The binder here is a nanobody, and the surface it covers on its target is mostly one beta strand, flanked by part of a nearby helix and a few loop residues. The target is a thioredoxin family protein from a Bacteroidales bacterium. The middle of this patch is greasy and its borders are charged, so a binder has to satisfy both.

Target sequence: MKNRFEKCLADGRPVLLAFLHAGRQDAVKVKYDIKELRDKYGDKATFLMVDGSYNRPLARKYKIDTYPSWVLFKDGQEVWRDSGTKNAEAIEESVNGFIS
Starting nanobody: QVQLVESGGGLVQAGGSLRLSCAVSGRTSSNGVMGWFRQAPGKEREFVAGIFLLTDSTYVADSAKGRFTISRDNAKNSVYLQMDSLKPEDTALYYCAATRGGRGYIINSEKLYAYWGQGTQVTVSS

Predicted structure:
């Protein structure tokens, strides 16, 4: 995940990193929403999921203290972040702001 | 309420450097976003650079990438814009801006910034 994430940041397309906790009920919705976003925008943006309980260093680096959480990157830089359950339309709106 | 006062503008030759400061007073937040915007005569105000207060992560507009750096000093309650390799097209009135506290802010979305300074003029001569 970290090596793949770093390669994706260098790609130039926006990267959405979704932090989930696999044991939580809301992880299912995160996986579903990411699949829908990939289906719709996968040629223009990259969508990654991270189990923050497993990848503690990455969760700590981005100050993730709530699941689910969302961090959007453009050119390797954070451009949007939020936490808590979101409907797909809210996530989509943020991603669309950075699709070239 | 938050008050923002910019300083450090002036006249500089192309290729030169300037450092803008934004003094922050009033109630501050440990989250949200602060940023720099600019407006050239006859043009719309545009995003230059922003910083997430939670992580100190920064984002710089394409027109300034590699030349401008945003930073902050919490002890001085200030945000800075270091501008290097200045070009005549950088001539503008530069504004410091801040969102309210909270989360969910898109760093370059002007409409989400609630507090604005008066601006400081930067003029770059050839």

Numbering simply runs along each chain as shown, not by an antibody scheme.

In the starting model, the binder's F52 (CDR2) lies across target strand residues E78, V79, W80 and R81. Nearby, Y59 covers K74, Q77, V79 and F98, and S57 hydrogen-bonds to E78. From CDR3, I106 nestles among W80, S94 and F98, I107 pairs backbone to backbone with V79, and G104 does the same with R81. R103 forms a salt bridge with D82, and framework K65 forms one with D75.

All of this is computed, not measured: a prediction model supplies the structures, and its score for the interface, not a lab assay, decides whether a swap counts as helpful or harmful. Each step is compared with the current lead, the best design so far.

### Step 1: L54M/T55S/S57A

These three CDR2 swaps together are predicted to be strongly harmful, so the starting design stays the current lead. Before, L54 and T55 rest on target K63, L54's backbone hydrogen-bonds to K63, and S57 hydrogen-bonds to E78. Afterwards the model finds no dependable placement, so no new contacts can be read. S57A removes a hydroxyl that faces E78, which may contribute, but the three swaps can't be separated.

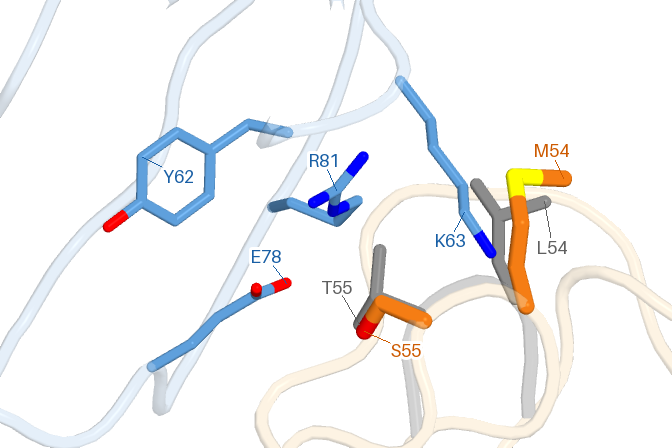
Close-up of T55S and L54M near target residues Y62, K63, E78 and R81, with old side chains gray, new ones orange and the target blue. Here and below, any dashes link polar atoms that lie close in one sampled model; some don't hold up in repeat predictions, and the text doesn't count them.

### Step 2: Y105R/I107F

With both CDR3 swaps in place, the design is much less likely to bind, by the model, and the lead is unchanged. Y105 only grazes V79, W80 and R81, while I107 sits against V79 and pairs with its backbone. The variant's pose is too uncertain to interpret. One plausible factor is that Y105R brings a positive charge towards the target's own R81; the larger ring of I107F could also matter.

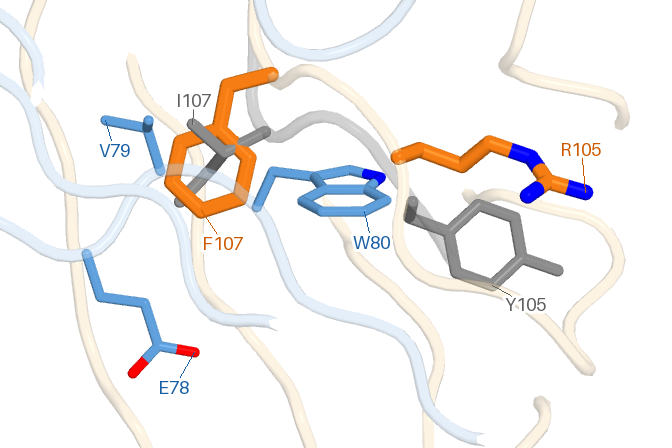
Close-up of I107F and Y105R beside target residues E78, V79 and W80.

### Step 3: S57N/T58S/R103L

This trio is predicted to be harmless, about level with the current lead, and is not carried forward. N57 keeps the hydrogen bond to E78, and S58 still lightly meets Q77 and E78. The big change is in CDR3: R103 gives up its salt bridge with D82 and its hydrogen bonds to S83, while L103 rests on R81 and D82. L54 also gains contact with R81. These new contacts may offset the lost polar ones.

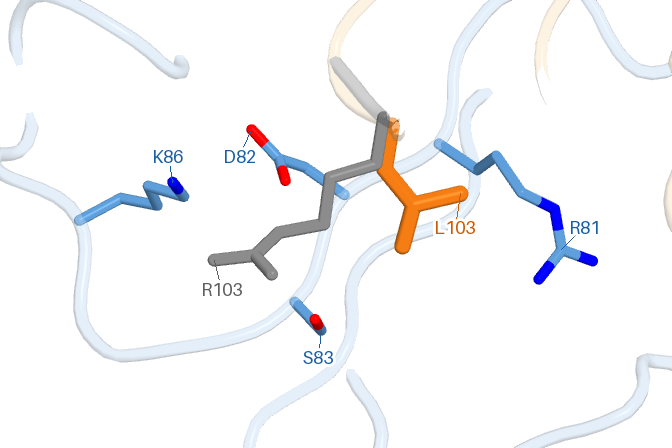
Close-up of R103L with target residues R81, D82, S83 and K86.

### Step 4: Y59R/N108G

Joining a CDR2 swap to a CDR3 swap, this pair is expected to be a much weaker binder, and the lead stays put. Both original residues touch F98 on the target helix, and Y59 also covers K74, Q77 and V79. The predicted complex loses its definition, so the new contacts are unknown. Y59R trades an aromatic ring for a positive charge near K74, a likely poor match, though N108G may share the blame.

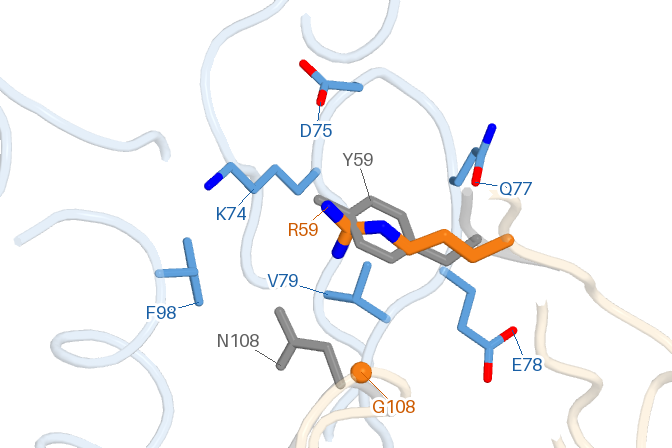
Close-up of Y59R and N108G around target residues K74, D75, Q77, E78, V79 and F98.

### Step 5: N31D/T99D/Y105S

One CDR1 swap and two in CDR3 are together predicted to be helpful, and the variant becomes the current lead. Neither position 31 nor 99 has a steady target contact before or after, and S105 grazes V79, W80 and R81 just as Y105 did. Elsewhere, T55 gains contact with E78 while R103 loses its packing against S83. Those small shifts don't really explain the gain, nor do they show which swap matters.

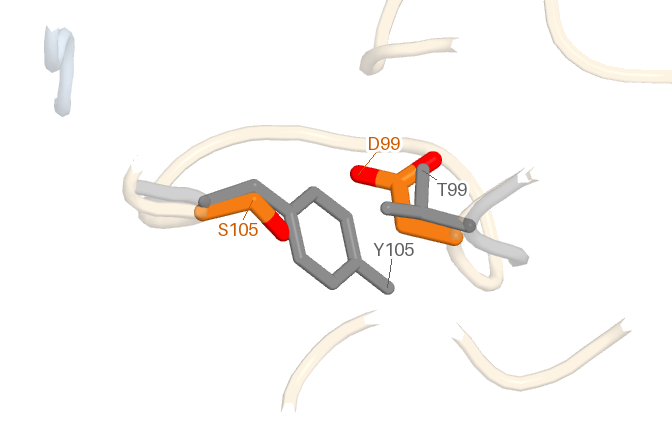
Close-up of Y105S and T99D, with no target residue near enough to be drawn.

### Step 6: G32A/D99T/S105N

This set, which returns position 99 to its original threonine, is expected to be a weaker binder than the current lead, and it is dropped. Positions 32 and 99 still make no steady target contact, and N105 brushes the same three strand residues as S105. The recorded loss is the hydrogen bond from G104's backbone to W80. That could account for part of the decline, but not for which swap causes it.

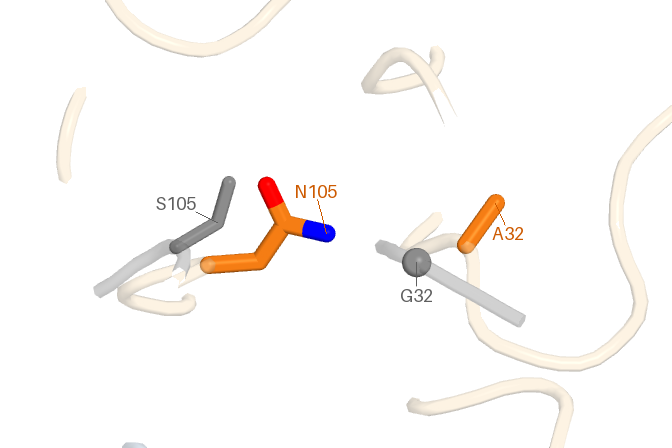
Close-up of S105N and G32A, with no target residue near enough to be drawn.

### Step 7: R100P/S105Y/K111D

All three swaps fall in CDR3, and the combination is computed to be very unfavorable; the lead from step 5 remains. R100 and K111 have no steady target contact in that lead, and S105 only grazes V79, W80 and R81. The variant has no pose firm enough to read. The contacts don't explain so large a drop. Proline's rigidity at position 100 might disturb the loop, but that is only a guess.

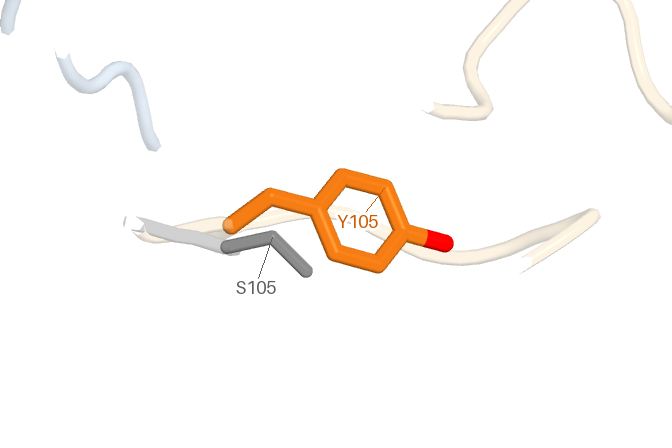
Close-up of S105Y, with no target residue near enough to be drawn.

### Step 8: T55V/Y59F/I106V

Here the model sees a far less likely binder, and the lead is kept. T55 hydrogen-bonds to E78 and touches K63, Y59 covers K74, Q77, V79 and F98, and I106 sits among W80, S94 and F98. Where these side chains end up is unclear. T55V removes a hydroxyl beside E78 and I106V trims a greasy contact, so either may hurt; the trio doesn't say which.

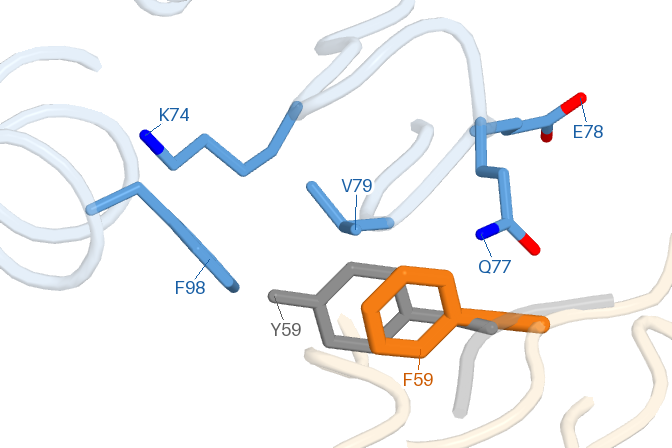
Close-up of Y59F near target residues K74, Q77, E78, V79 and F98.

### Step 9: S105N/I106L/I107L

Three neighboring CDR3 swaps are together predicted to be strongly harmful, leaving the lead as it was. Both isoleucines become leucines, which are equally greasy but differently shaped. I106 had filled the space by W80, S94 and F98, and I107 had rested on V79 while pairing with its backbone. The model no longer settles on one arrangement. Shape may therefore matter here as well as greasiness, though S105N is also in the mix.

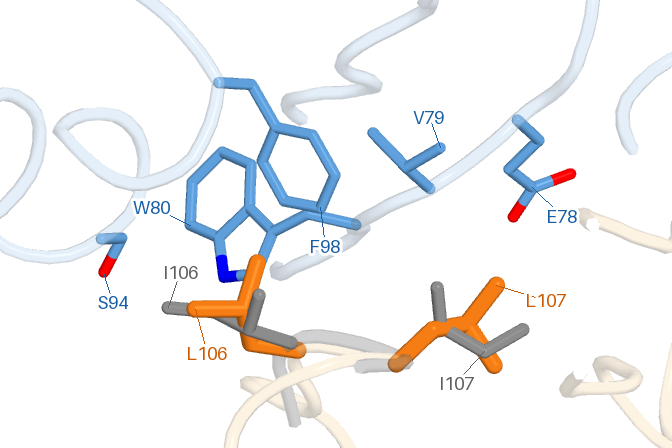
Close-up of I106L and I107L against target residues E78, V79, W80, S94 and F98.

### Step 10: S105T/I106P

This CDR3 pair is expected to be a much weaker binder, and it is set aside. The pose can still be read. P106 keeps W80 and F98 but loses S94, and T105 grazes only W80. Further away, T55 moves from E78 to Y62, and R103 loses its salt bridge with D65 and its contact with D82. Losing that charge pairing, along with some of the greasy contact, probably contributes.

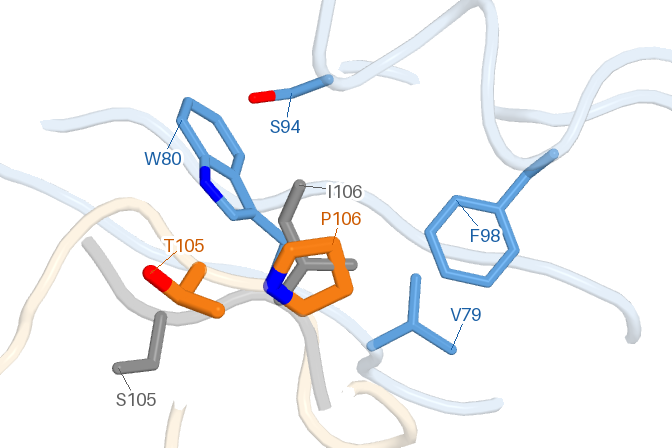
Close-up of I106P and S105T by target residues V79, W80, S94 and F98.

### Step 11: S57G/Y59R/I106V

Two CDR2 swaps plus one in CDR3 are computed to be very unfavorable, and the lead does not change. S57 had hydrogen-bonded to E78, Y59 had covered K74, Q77, V79 and F98, and I106 had touched W80, S94 and F98. None of the replacements can be placed reliably. As in step 4, Y59R puts a positive charge near K74, which may be part of the trouble.

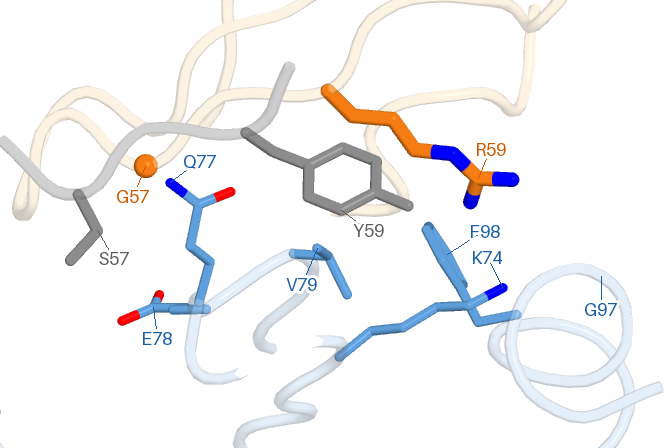
Close-up of Y59R and S57G with target residues K74, Q77, E78, V79, G97 and F98.

### Step 12: S57T/R103F/S105G

By the model, this trio is much less likely to bind, so it goes no further. In the lead, R103 forms a salt bridge with D65, touches D82 and hydrogen-bonds to S83; phenylalanine can do none of the charged or polar work. Yet R103L was tolerated in step 3, in another combination, so lost charge alone is a shaky explanation. With the pose unresolved, the cause stays open.

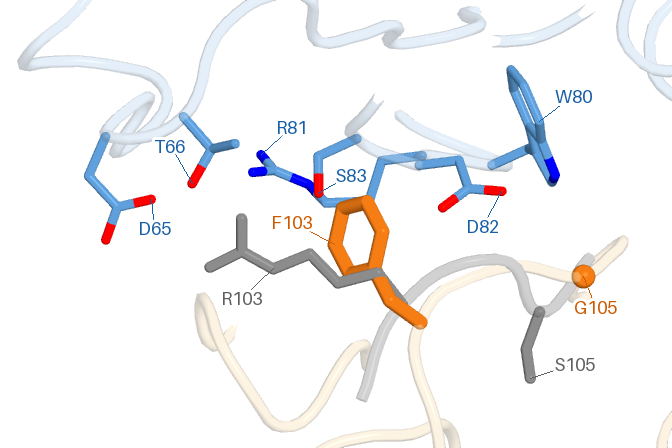
Close-up of R103F and S105G near target residues D65, T66, W80, R81, D82 and S83.

### Step 13: T55I/S57P/S105T

This mix of two CDR2 swaps and one CDR3 swap is predicted to be strongly harmful, and the lead holds. T55 and S57 both hydrogen-bond to E78 in that lead, and T55 also rests on K63. Isoleucine and proline have no polar side-chain group to offer the charged E78, a reasonable suspect. The variant's own contacts are too uncertain to confirm it.

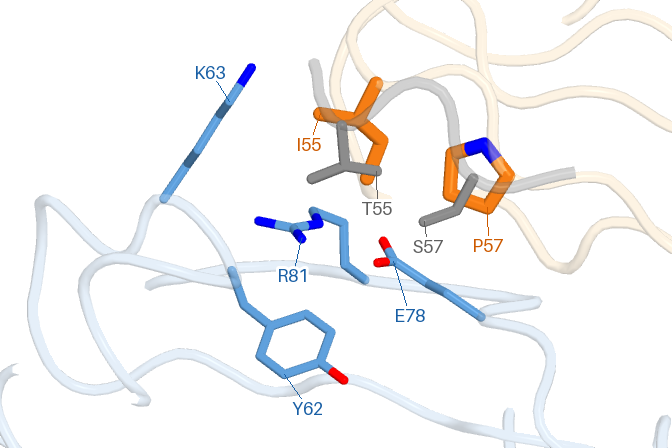
Close-up of T55I and S57P around target residues Y62, K63, E78 and R81.

### Step 14: F52V/G104H/N108I

Spread over CDR2 and CDR3, these swaps are expected to give a much weaker binder, and they are discarded. F52 had spanned E78 to R81, G104 had hydrogen-bonded through its backbone to W80 and R81, and N108 had touched F98. No trustworthy new interface emerges. F52V gives up an aromatic ring and G104H adds bulk to a residue with no side chain, so each is a candidate.

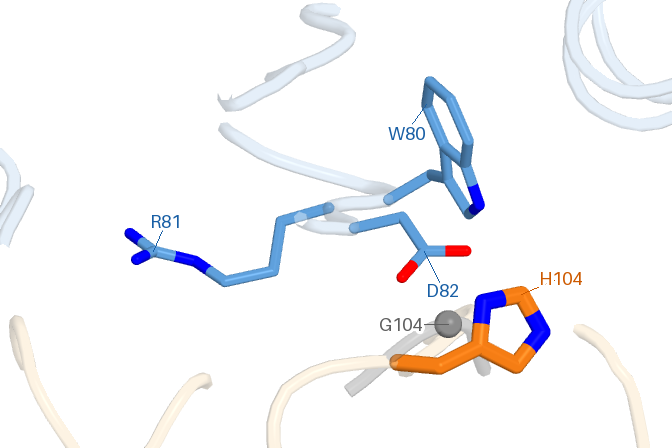
Close-up of G104H beside target residues W80, R81 and D82.

### Step 15: G102S/L112Y

This CDR3 pair is predicted to be helpful, and it becomes the current lead, on top of the step 5 swaps. Neither original residue has a steady target contact; S102 still has none, while Y112 just reaches E93 on the helix. Neighboring K111 gains a salt bridge with E93, and S57 loses its hydrogen bond to E78. The new pairing of opposite charges may outweigh that loss, though the two swaps aren't tested apart.

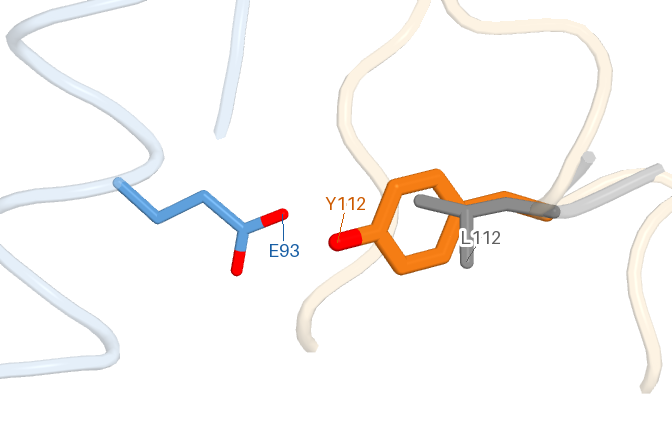
Close-up of L112Y with target residue E93.

### Step 16: F52L/I106L

Swapping both greasy anchors for leucine is computed to be unfavorable, and the step 15 lead stays. The drop is plain but not dramatic. L52 still meets E78, V79, W80 and R81, and L106 still meets W80, S94 and F98. Elsewhere, L54 and S57 gain contacts, while T58 loses its backbone hydrogen bond to Q77 and Y59 its contact there. Losing the aromatic ring at 52 may matter, but I106L is not excluded.

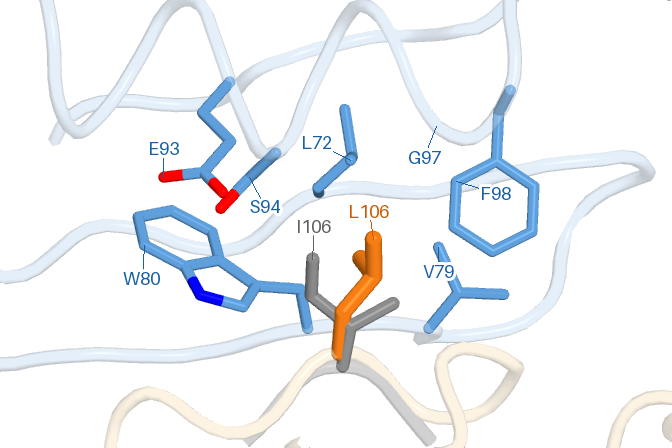
Close-up of I106L among target residues L72, V79, W80, E93, S94, G97 and F98.

### Step 17: T58P/Y59F

These adjacent CDR2 swaps are predicted to be harmless, roughly level with the current lead, and are not adopted. P58 gives up the backbone hydrogen bond to Q77 and merely brushes that residue. F59 keeps Y59's contacts with Q77, V79 and F98. The simplest inference is that the aromatic ring at 59 does most of the work and its hydroxyl is dispensable.

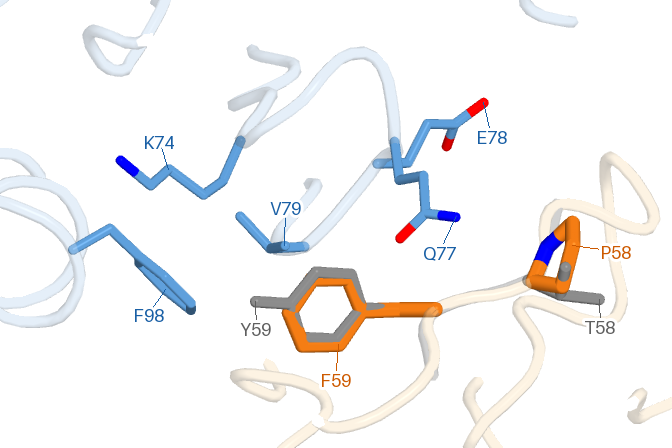
Close-up of Y59F and T58P near target residues K74, Q77, E78, V79 and F98.

### Step 18: F52A/I107P

One CDR2 swap and one CDR3 swap together are much less likely to bind, by the model, and the lead is unchanged. F52 had covered E78 through R81, and I107 had rested on V79 while pairing with its backbone. The variant's interface can't be resolved. F52A strips away most of a large aromatic contact, a probable contributor, while I107P may upset the strand pairing.

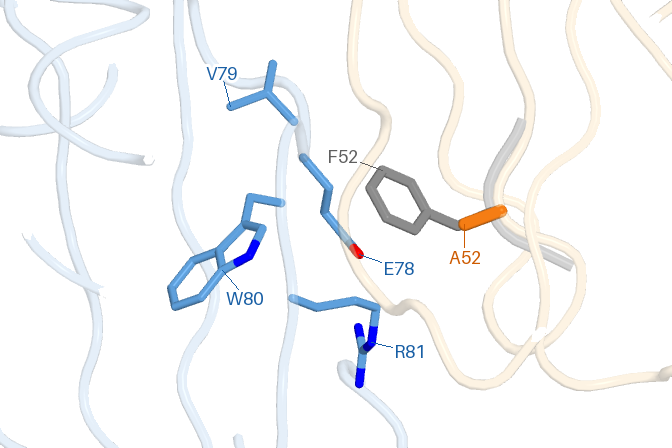
Close-up of F52A laid onto the earlier design's pose, with target residues E78, V79, W80 and R81.

### Where the design ends up

The overall best is the step 15 design, which carries N31D/T99D/Y105S/G102S/L112Y and is predicted to be a far stronger binder than the start.

Final nanobody: QVQLVESGGGLVQAGGSLRLSCAVSGRTSSDGVMGWFRQAPGKEREFVAGIFLLTDSTYVADSAKGRFTISRDNAKNSVYLQMDSLKPEDTALYYCAADRGSRGSIINSEKYYAYWGQGTQVTVSS

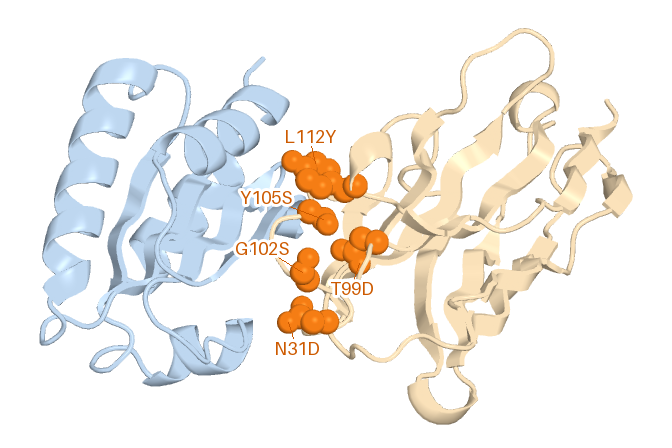
The whole final complex, with the target pale blue, the binder pale orange, and the side chains that differ from the start as orange spheres.

### What this target wants from a binder

The predictions favor a greasy center. Position 52 faces E78 to R81 and seems to want phenylalanine: valine, leucine and alanine all appear in losing combinations. Position 59 wants an aromatic ring against V79 and F98; phenylalanine is tolerated in step 17, while arginine loses both times. Isoleucine is the safest choice at 106 and 107, since every replacement tried sits in a losing set, though never alone.

Around that center, small polar side chains suit positions 55 and 57 near E78. Asparagine at 57 is tolerated, and the final design does without the hydrogen bond from S57, so that bond looks useful rather than essential. G104 is best left small, with its backbone free to meet W80 and R81. N108, by F98, is also best kept on present evidence.

At the charged borders, K65 opposite D75 and K111 opposite E93 are sensible pairings. R103 pairs with D65, but leucine was tolerated there earlier, so its charge is less clearly required. Avoid adding positive charge near K74 or R81, and be wary of proline in CDR3. The helpful swaps mostly lie outside the main contacts, came in groups, and are only partly explained, so treat them as packages, not as rules.